Nanobody variants against human ENPP4

Target, ENPP4 (UniProt Q9Y6X5): LPPKLLLVSFDGFRADYLKNYEFPHLQNFIKEGVLVEHVKNVFITKTFPNHYSIVTGLYEESHGIVANSMYDAVTKKHFSDSNDKDPFWWNEAVPIWVTNQLQENRSSAAAMWPGTDVPIHDTISSYFMNYNSSVSFEERLNNITMWLNNSNPPVTFATLYWEEPDASGHKYGPEDKENMSRVLKKIDDLIGDLVQRLKMLGLWENLNVIITSDHGMTQCSQDRLINLDSCIDHSYYTLIDLSPVAAILPKINRTEVYNKLKNCSPHMNVYLKEDIPNRFYYQHNDRIQPIILVADEGWTIVLNESSQKLGDHGYDNSLPSMHPFLAAHGPAFHKGYKHSTINIVDIYPMMCHILGLKPHPNNGTFGHTKCLLVDQWCI

Starting nanobody, numbered sequentially along the chain: QVQLVESGGGLVQPGGSLRLSCVASGFTFSGSDYSAIGWFRQAPGKEREGLSDISGSSEGFTSYSDSVKGRFTISRDNAKNTVYLQMNSLKPEDTAVYYCAAGEYIRGSDHWTYDYWGQGTQVTVSS

In silico complex, binder last:
Amino acid sequence: LPPKLLLVSFDGFRADYLKNYEFPHLQNFIKEGVLVEHVKNVFITKTFPNHYSIVTGLYEESHGIVANSMYDAVTKKHFSDSNDKDPFWWNEAVPIWVTNQLQENRSSAAAMWPGTDVPIHDTISSYFMNYNSSVSFEERLNNITMWLNNSNPPVTFATLYWEEPDASGHKYGPEDKENMSRVLKKIDDLIGDLVQRLKMLGLWENLNVIITSDHGMTQCSQDRLINLDSCIDHSYYTLIDLSPVAAILPKINRTEVYNKLKNCSPHMNVYLKEDIPNRFYYQHNDRIQPIILVADEGWTIVLNESSQKLGDHGYDNSLPSMHPFLAAHGPAFHKGYKHSTINIVDIYPMMCHILGLKPHPNNGTFGHTKCLLVDQWCI
Amino acid sequence: QVQLVESGGGLVQPGGSLRLSCVASGFTFSGSDYSAIGWFRQAPGKEREGLSDISGSSEGFTSYSDSVKGRFTISRDNAKNTVYLQMNSLKPEDTAVYYCAAGEYIRGSDHWTYDYWGQGTQVTVSS
Repeated sequence: LPPKLLLVSFDGFRADYLKNYEFPHLQNFIKEGVLVEHVKNVFITKTFPNHYSIVTGLYEESHGIVANSMYDAVTKKHFSDSNDKDPFWWNEAVPIWVTNQLQENRSSAAAMWPGTDVPIHDTISSYFMNYNSSVSFEERLNNITMWLNNSNPPVTFATLYWEEPDASGHKYGPEDKENMSRVLKKIDDLIGDLVQRLKMLGLWENLNVIITSDHGMTQCSQDRLINLDSCIDHSYYTLIDLSPVAAILPKINRTEVYNKLKNCSPHMNVYLKEDIPNRFYYQHNDRIQPIILVADEGWTIVLNESSQKLGDHGYDNSLPSMHPFLAAHGPAFHKGYKHSTINIVDIYPMMCHILGLKPHPNNGTFGHTKCLLVDQWCI
Repeated sequence: QVQLVESGGGLVQPGGSLRLSCVASGFTFSGSDYSAIGWFRQAPGKEREGLSDISGSSEGFTSYSDSVKGRFTISRDNAKNTVYLQMNSLKPEDTAVYYCAAGEYIRGSDHWTYDYWGQGTQVTVSS
């Protein structure tokens, strides 16, 4: 039988939610599989970049999706959460579903994973859903399981994306125990439904399933605002992205704009592009703007005086609050094994190994994930 | 076209109760985890304040601001495409125009947006 893999993302699932809330269904999944307690994601710790990093194994500067909001000065193109369909943005890398479905007798399926409704290198996922947040988890799951069970050539790689707990994390903040408890209980029930559906359809024993996320969430507050308008006039720059990593395109001399910003707040670091810390791997792409502003954890960059966010992400990827987890179950994985940390870019070469695909050049290290796999020596 | 119509406002004494209704038309609210209907209010000379919302999910997740938690209860009737705000223990400070609004969340937006608003209904709490 050809190896099959289902990759599931619950957006904004902070690693320590597993310790602080009850997850009977997810804990059963982990007990019979593997857990990676912390996944160190890529900077900036935003949704579109990190989902593309999972499926390409590349840092953001290398795959070209460098933020949820981007501007290309040469083509004058804009990318946003509501304007993400132009292949131009995605074509700097080859995601795993493209490589997979170009193999003989294989196809790929997708339910809402970022980029899967876009033709990348003139190739779109063999089966996909156009993004629509109104589509229920049940319908997404129904489509994925139908495609895994009934397609010719067979679907060997599938993705499934769900917007929670990110949506609620922004709305309530991760410290709102009452609201987050209800949201996380629902997610655990959905994981239970997923496992039960796979068992009922006879897929469970021979399907590898990865449940992961792109980033965590930190608490914000009206007491922790950085007002850009008090430091610099709007007329001096074009704002490409605002918080917690602002992307600044100067309209006047770059050094003058930098000087106006550098002392704006003790809770914000201001970087010229060439001075961005090397550990971010966030410099060598024209889509990264000449000046970026990086707020301290829990601080929000605003233009006027208020923010409605009670939780946010996008901060320094060394922060534990920005880290998701990874759990996996299936014939490729050990049972009852826990691992402390991997890098999010390591997931790609592991998935390629499971599927028998040759990985494209990438930033992941297969050795970091060897201990999760039954066919590898763990040293 | 999306429309929201509020009703149930009026004059009430301190400590009293009112129940507001928000009837939605032009879309079906139930069945979407990432749609919400919320209640807001605006007193003269003040900024609009978010009070409570309820999601379109099957569970109907709710939230409340600190100013109304424990006193106000949001609920829905999916068959009527209607959301309610039960307001108990009303205070003179609750005097305002009350609005319902429809909001949504999409991946990567990092916030909920409320784009469709009702006309508002006046609530006055005075002796």

All structures and binding outcomes described here were predicted by computation, not measured.

For Trp112→Phe in the binder's CDR3, the model expected binding to fall steeply. The tryptophan had rested against target Ala167 and Lys171 and hydrogen-bonded to the Ala167 backbone. Phenylalanine, smaller and without a ring NH, only grazed the surface, and nearby binder Asp110 lost its hydrogen bond to target His313. Both the indole's size and its donor probably mattered. Trp112 stayed.

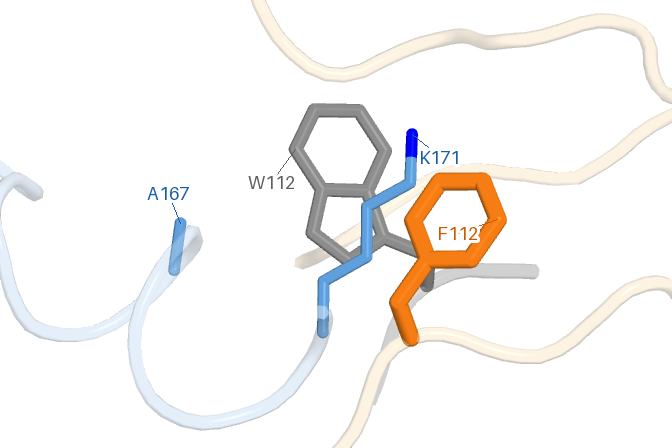
Trp112→Phe beside target Ala167 and Lys171, with the old side chain gray, the new one orange and target residues blue. In every panel, a dashed line is a polar contact in that particular model; a bond that most other predictions lack is treated as absent in the text.

Following Thr62→Tyr in CDR2 and Ser109→Trp in CDR3, the complex showed severely impaired predicted binding. Both original residues had sat at the margin of contact, Thr62 near target Tyr172 and Asn179, and Ser109 near target Asp81. The variant could not be placed reliably, so crowding by either large ring was only a guess. The starting design was kept.

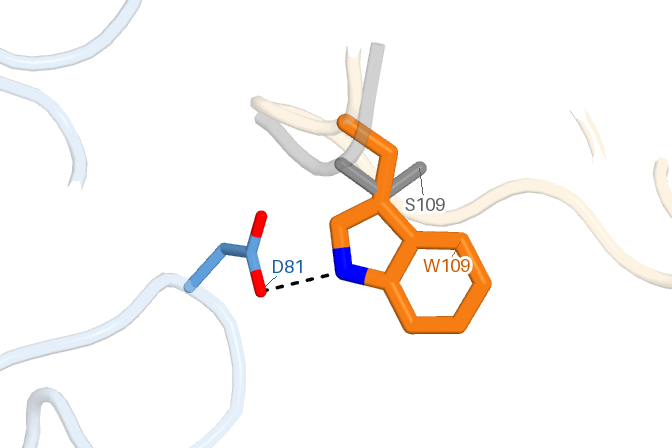
Ser109→Trp beside target Asp81.

Carrying Tyr34→Phe and Ser35→Tyr in CDR1 and Ser58→Asp in CDR2, the binder was predicted to attach much more firmly. Phe34 gave up the tyrosine's hydrogen bonds but stayed nestled among target Ser133, Trp162, Glu163, Glu164 and Ala167, suggesting that the ring was the useful part. Tyr35 leaned against target Ser134, which the serine had scarcely reached, while Asp58 found no lasting partner. Binder Glu104 and the Thr62 backbone gained hydrogen bonds to target Ser133 and Tyr172, respectively. No single replacement could be credited, and all three entered the best design so far.

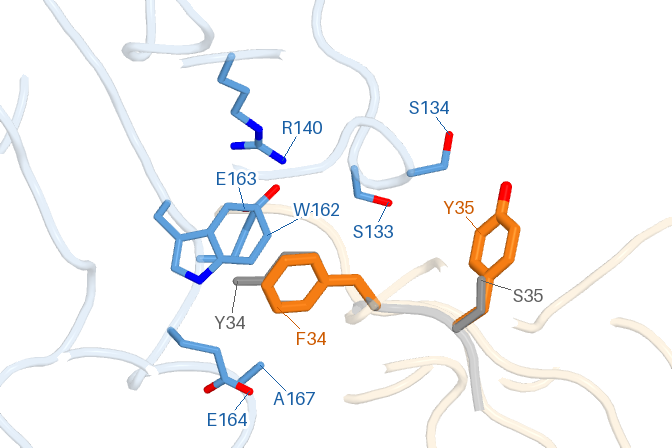
Tyr34→Phe and Ser35→Tyr among target Ser133, Ser134, Trp162, Glu163, Glu164 and Ala167.

Binding was next examined for Asp58→Ser with His111→Leu in CDR3, and the predicted result was a loss relative to the best design so far. Ser58 brushed target Lys186, and Leu111 sat more closely against target Lys309 than histidine had. However, binder Thr62 and Ser63 lost their contacts with target Tyr172, and binder Phe61 left target Lys186. Those losses may have outweighed the added packing. Both replacements were dropped.

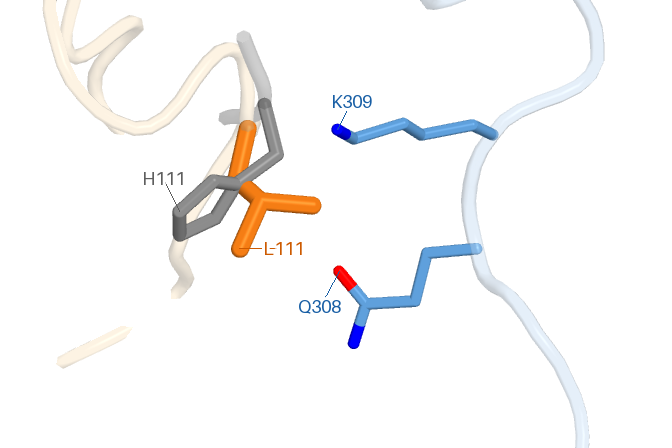
His111→Leu beside target Gln308 and Lys309.

In the computational screen, Arg107→Asp in CDR3 was predicted to weaken binding drastically. Arginine had lain against target Phe48, Pro114, Tyr131 and Tyr161, with a salt bridge to Asp84 and a hydrogen bond to the Met112 backbone. No dependable bound arrangement emerged with aspartate, which was probably too short for this site and repelled by target Asp84. Arg107 was retained.

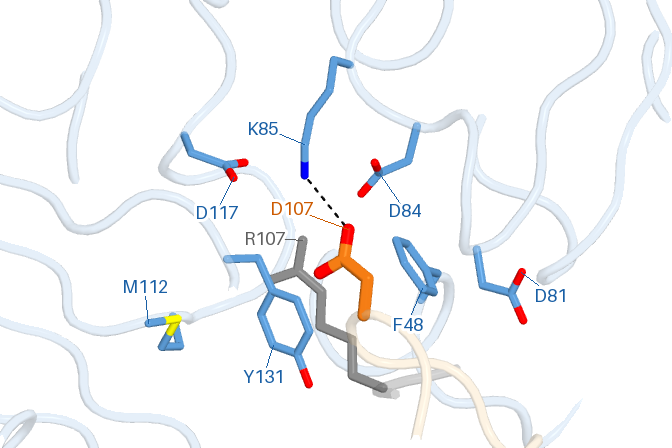
Arg107→Asp among target Phe48, Asp84, Met112 and Tyr131.

For Tyr35→Ser together with Ser55→Tyr and Gly60→Ser in CDR2, the model expected binding to hold roughly steady. Position 35 lost its contact with target Ser134. Tyr55 newly reached target Ser168 and Lys171, the Ser60 backbone hydrogen-bonded to target Arg182, and binder Glu59 switched its salt bridge from target Lys186 to Arg182. Gains and losses may have cancelled, and the variant was set aside.

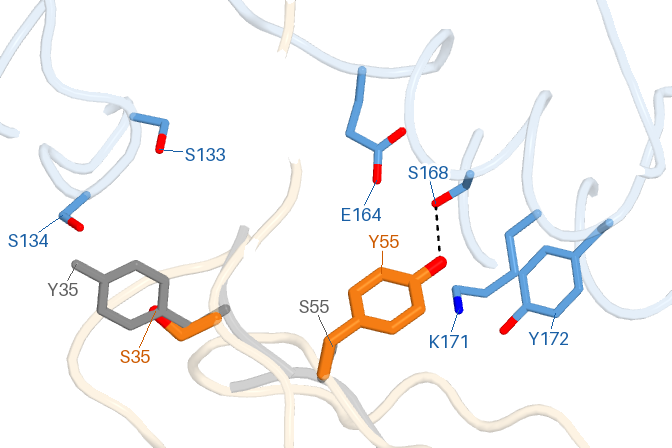
Ser55→Tyr and Tyr35→Ser with target Ser134, Ser168, Lys171 and Tyr172.

Following Asp58→Ser and Thr62→Ile, the modelled complex showed essentially unchanged binding. Neither residue at position 58 held a steady contact. Position 62 hydrogen-bonded to target Tyr172 through its backbone, which probably explained why isoleucine could stand in for threonine. Neither replacement was kept.

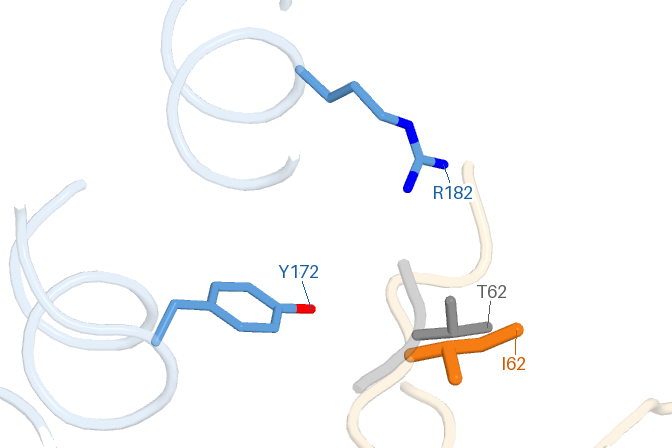
Thr62→Ile beside target Tyr172 and Arg182.

With Ser55→Tyr alone, the binder was expected to attach slightly more firmly. Serine had made no consistent contact, whereas tyrosine hydrogen-bonded to target Ser168 and laid its ring against Lys171 and Tyr172. Binder Ser63 lost its own contact with that target tyrosine. The longer side chain appeared to span a gap, offering both a flat surface and a polar tip. This became the best design so far.

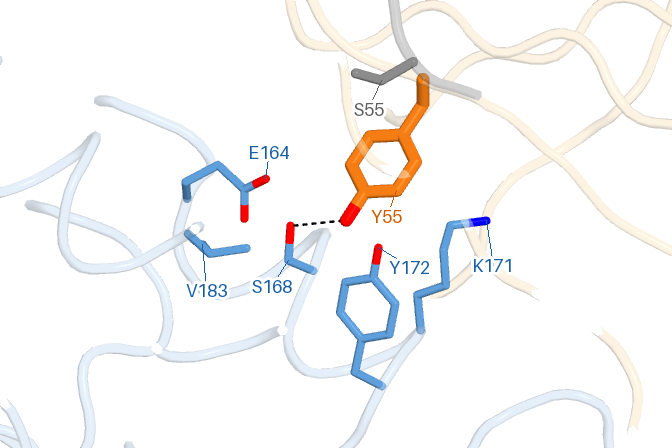
Ser55→Tyr among target Ser168, Lys171 and Tyr172.

The variant combining Gly60→Ser, Phe61→Tyr and His111→Glu was examined, and the predicted result was near parity with the best design so far. Ser60 made no stable contact, and Glu111, like histidine, only skimmed target Lys309. In CDR2, Tyr61 stayed against target Arg182 and Val183 but lost Lys186, whose salt bridge moved from binder Asp33 to Asp58. Contacts seemed to have been exchanged without net benefit, and nothing was carried forward.

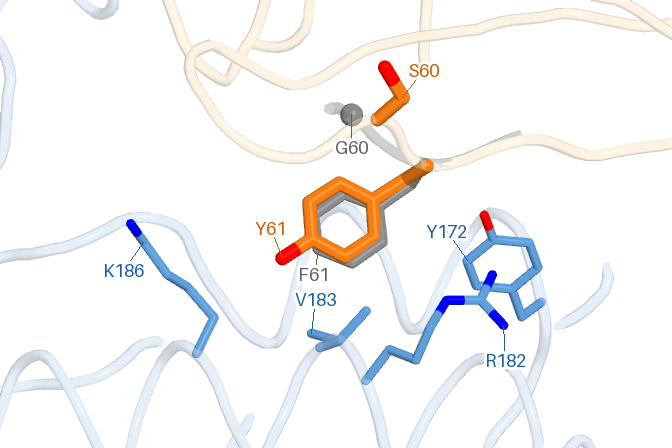
Phe61→Tyr and Gly60→Ser beside target Tyr172, Arg182, Val183 and Lys186.

In the screen, the CDR2 pair Ser57→Arg and Phe61→Tyr was predicted to leave binding about the same. Position 57 traded a hydrogen bond to target Lys186 for one to the Ser134 backbone, plus contact with Ser136. Tyr61 and binder Asp33 again lost their hold on target Lys186, which the arginine's new contacts may have offset. The pair was not adopted.

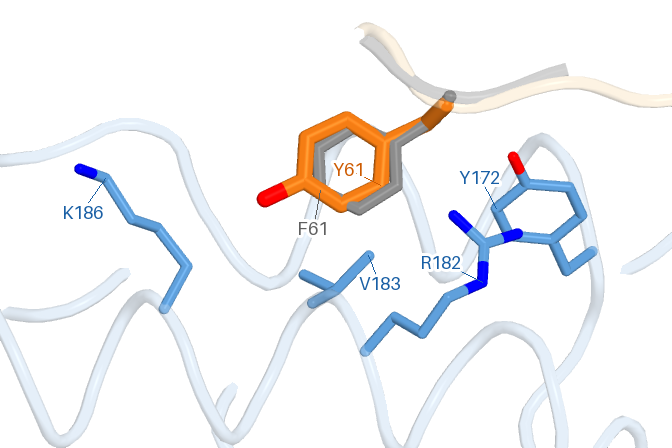
Phe61→Tyr with target Tyr172, Arg182, Val183 and Lys186.

For Phe61→Tyr by itself, the model expected binding to fall. The ring still met target Arg182 and Val183, but its contact with Lys186 disappeared, as did binder Asp33's salt bridge to that lysine. A new bridge from binder Asp58 apparently did not compensate. This suggested that the hydroxyl carried a cost, masked by companion replacements in the two preceding variants. Phe61 stayed.

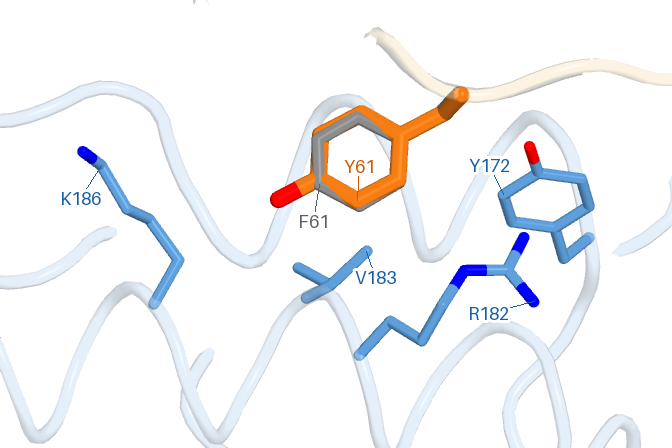
Phe61→Tyr beside target Arg182, Val183 and Lys186.

Following Gly60→Ser, Ile106→Val and His111→Glu, the complex showed slightly improved predicted binding. Glycine had hardly met target Arg182, but the Ser60 backbone now hydrogen-bonded to it, and binder Glu59 added a salt bridge. In CDR3, the smaller Val106 kept contact with target Tyr131 and lost Asp81, while Glu111 remained at the fringe of target Lys309. Closer engagement of Arg182 was a plausible cause, although no replacement was isolated. All three joined the best design so far.

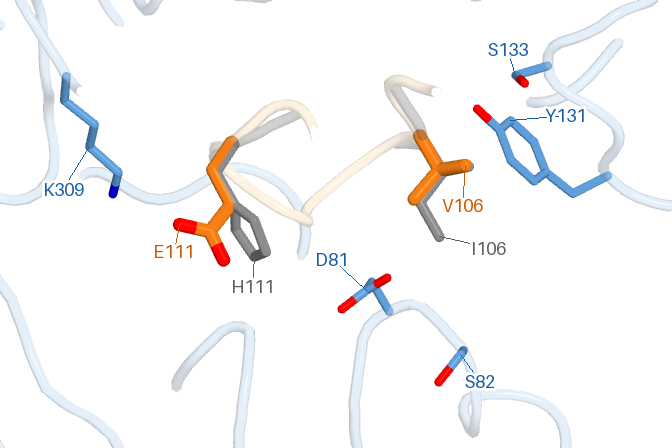
Ile106→Val and His111→Glu with target Asp81, Tyr131 and Lys309.

Carrying Thr62→Leu, the binder was predicted to attach about as firmly as before. The backbone hydrogen bond to target Tyr172 survived, as it had with isoleucine, again suggesting tolerance of a moderately sized aliphatic side chain. Thr62 was kept.

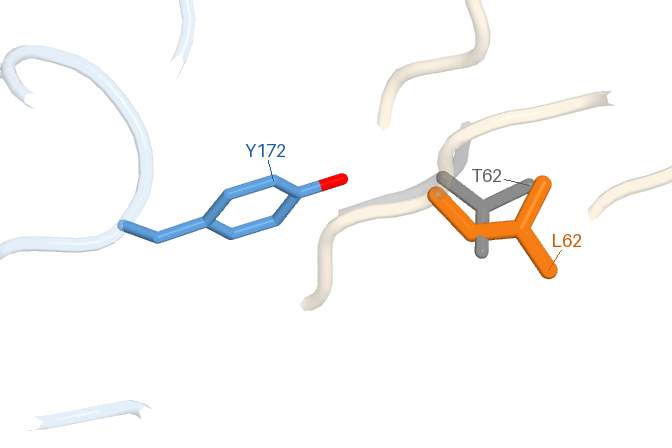
Thr62→Leu beside target Tyr172.

Binding was examined for the Ser57→Asp variant, and the computed result was a loss against the best design so far. Despite its complementary charge, aspartate made only the same glancing contact with target Lys186 as serine. Binder Asp110 lost a hydrogen bond to target His170, but that had also happened without penalty with Thr62→Leu, so the contacts did not explain the result. Ser57 was retained.

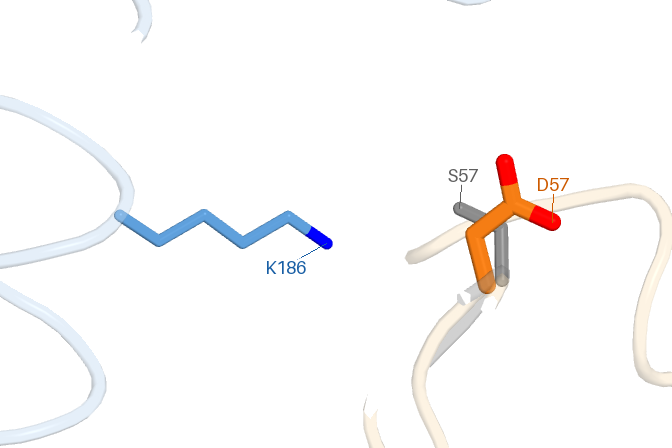
Ser57→Asp beside target Lys186.

The best design overall carried Tyr34→Phe, Ser35→Tyr, Ser55→Tyr, Ser58→Asp, Gly60→Ser, Ile106→Val and His111→Glu. It had a confidently modelled interface and was predicted to bind far better than the starting nanobody.

Final sequence: QVQLVESGGGLVQPGGSLRLSCVASGFTFSGSDFYAIGWFRQAPGKEREGLSDIYGSDESFTSYSDSVKGRFTISRDNAKNTVYLQMNSLKPEDTAVYYCAAGEYVRGSDEWTYDYWGQGTQVTVSS

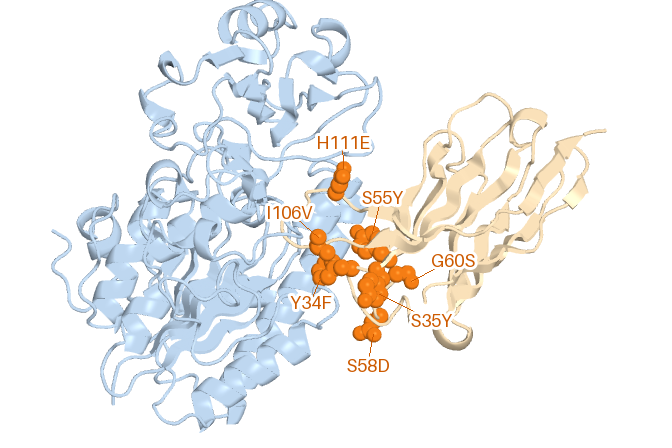
The final complex, with the target pale blue, the binder pale orange and side chains that differ from the start shown as orange spheres.

Against this target, the predictions favored a CDR3 anchored by long, positively charged Arg107 near target Asp84 and Tyr131, and by the Trp112 indole against target Ala167 and Lys171. They also favored phenylalanine at binder position 61, against target Arg182, Val183 and Lys186, and, modestly, tyrosine at 55, reaching target Ser168. Phe34, Tyr35 and Asp58 brought the largest predicted gain, but only as a group, and the slight gain from Ser60, Val106 and Glu111 was likewise shared. Binder Tyr105 and Asp110 made extensive contacts around target His170 but were never varied.

The predictions argued against an acidic residue at 107, a smaller ring at 112, an added hydroxyl alone at 61 and aspartate at 57. They also disfavored large aromatics at 62 and 109 together, and leucine at 111 paired with serine at 58.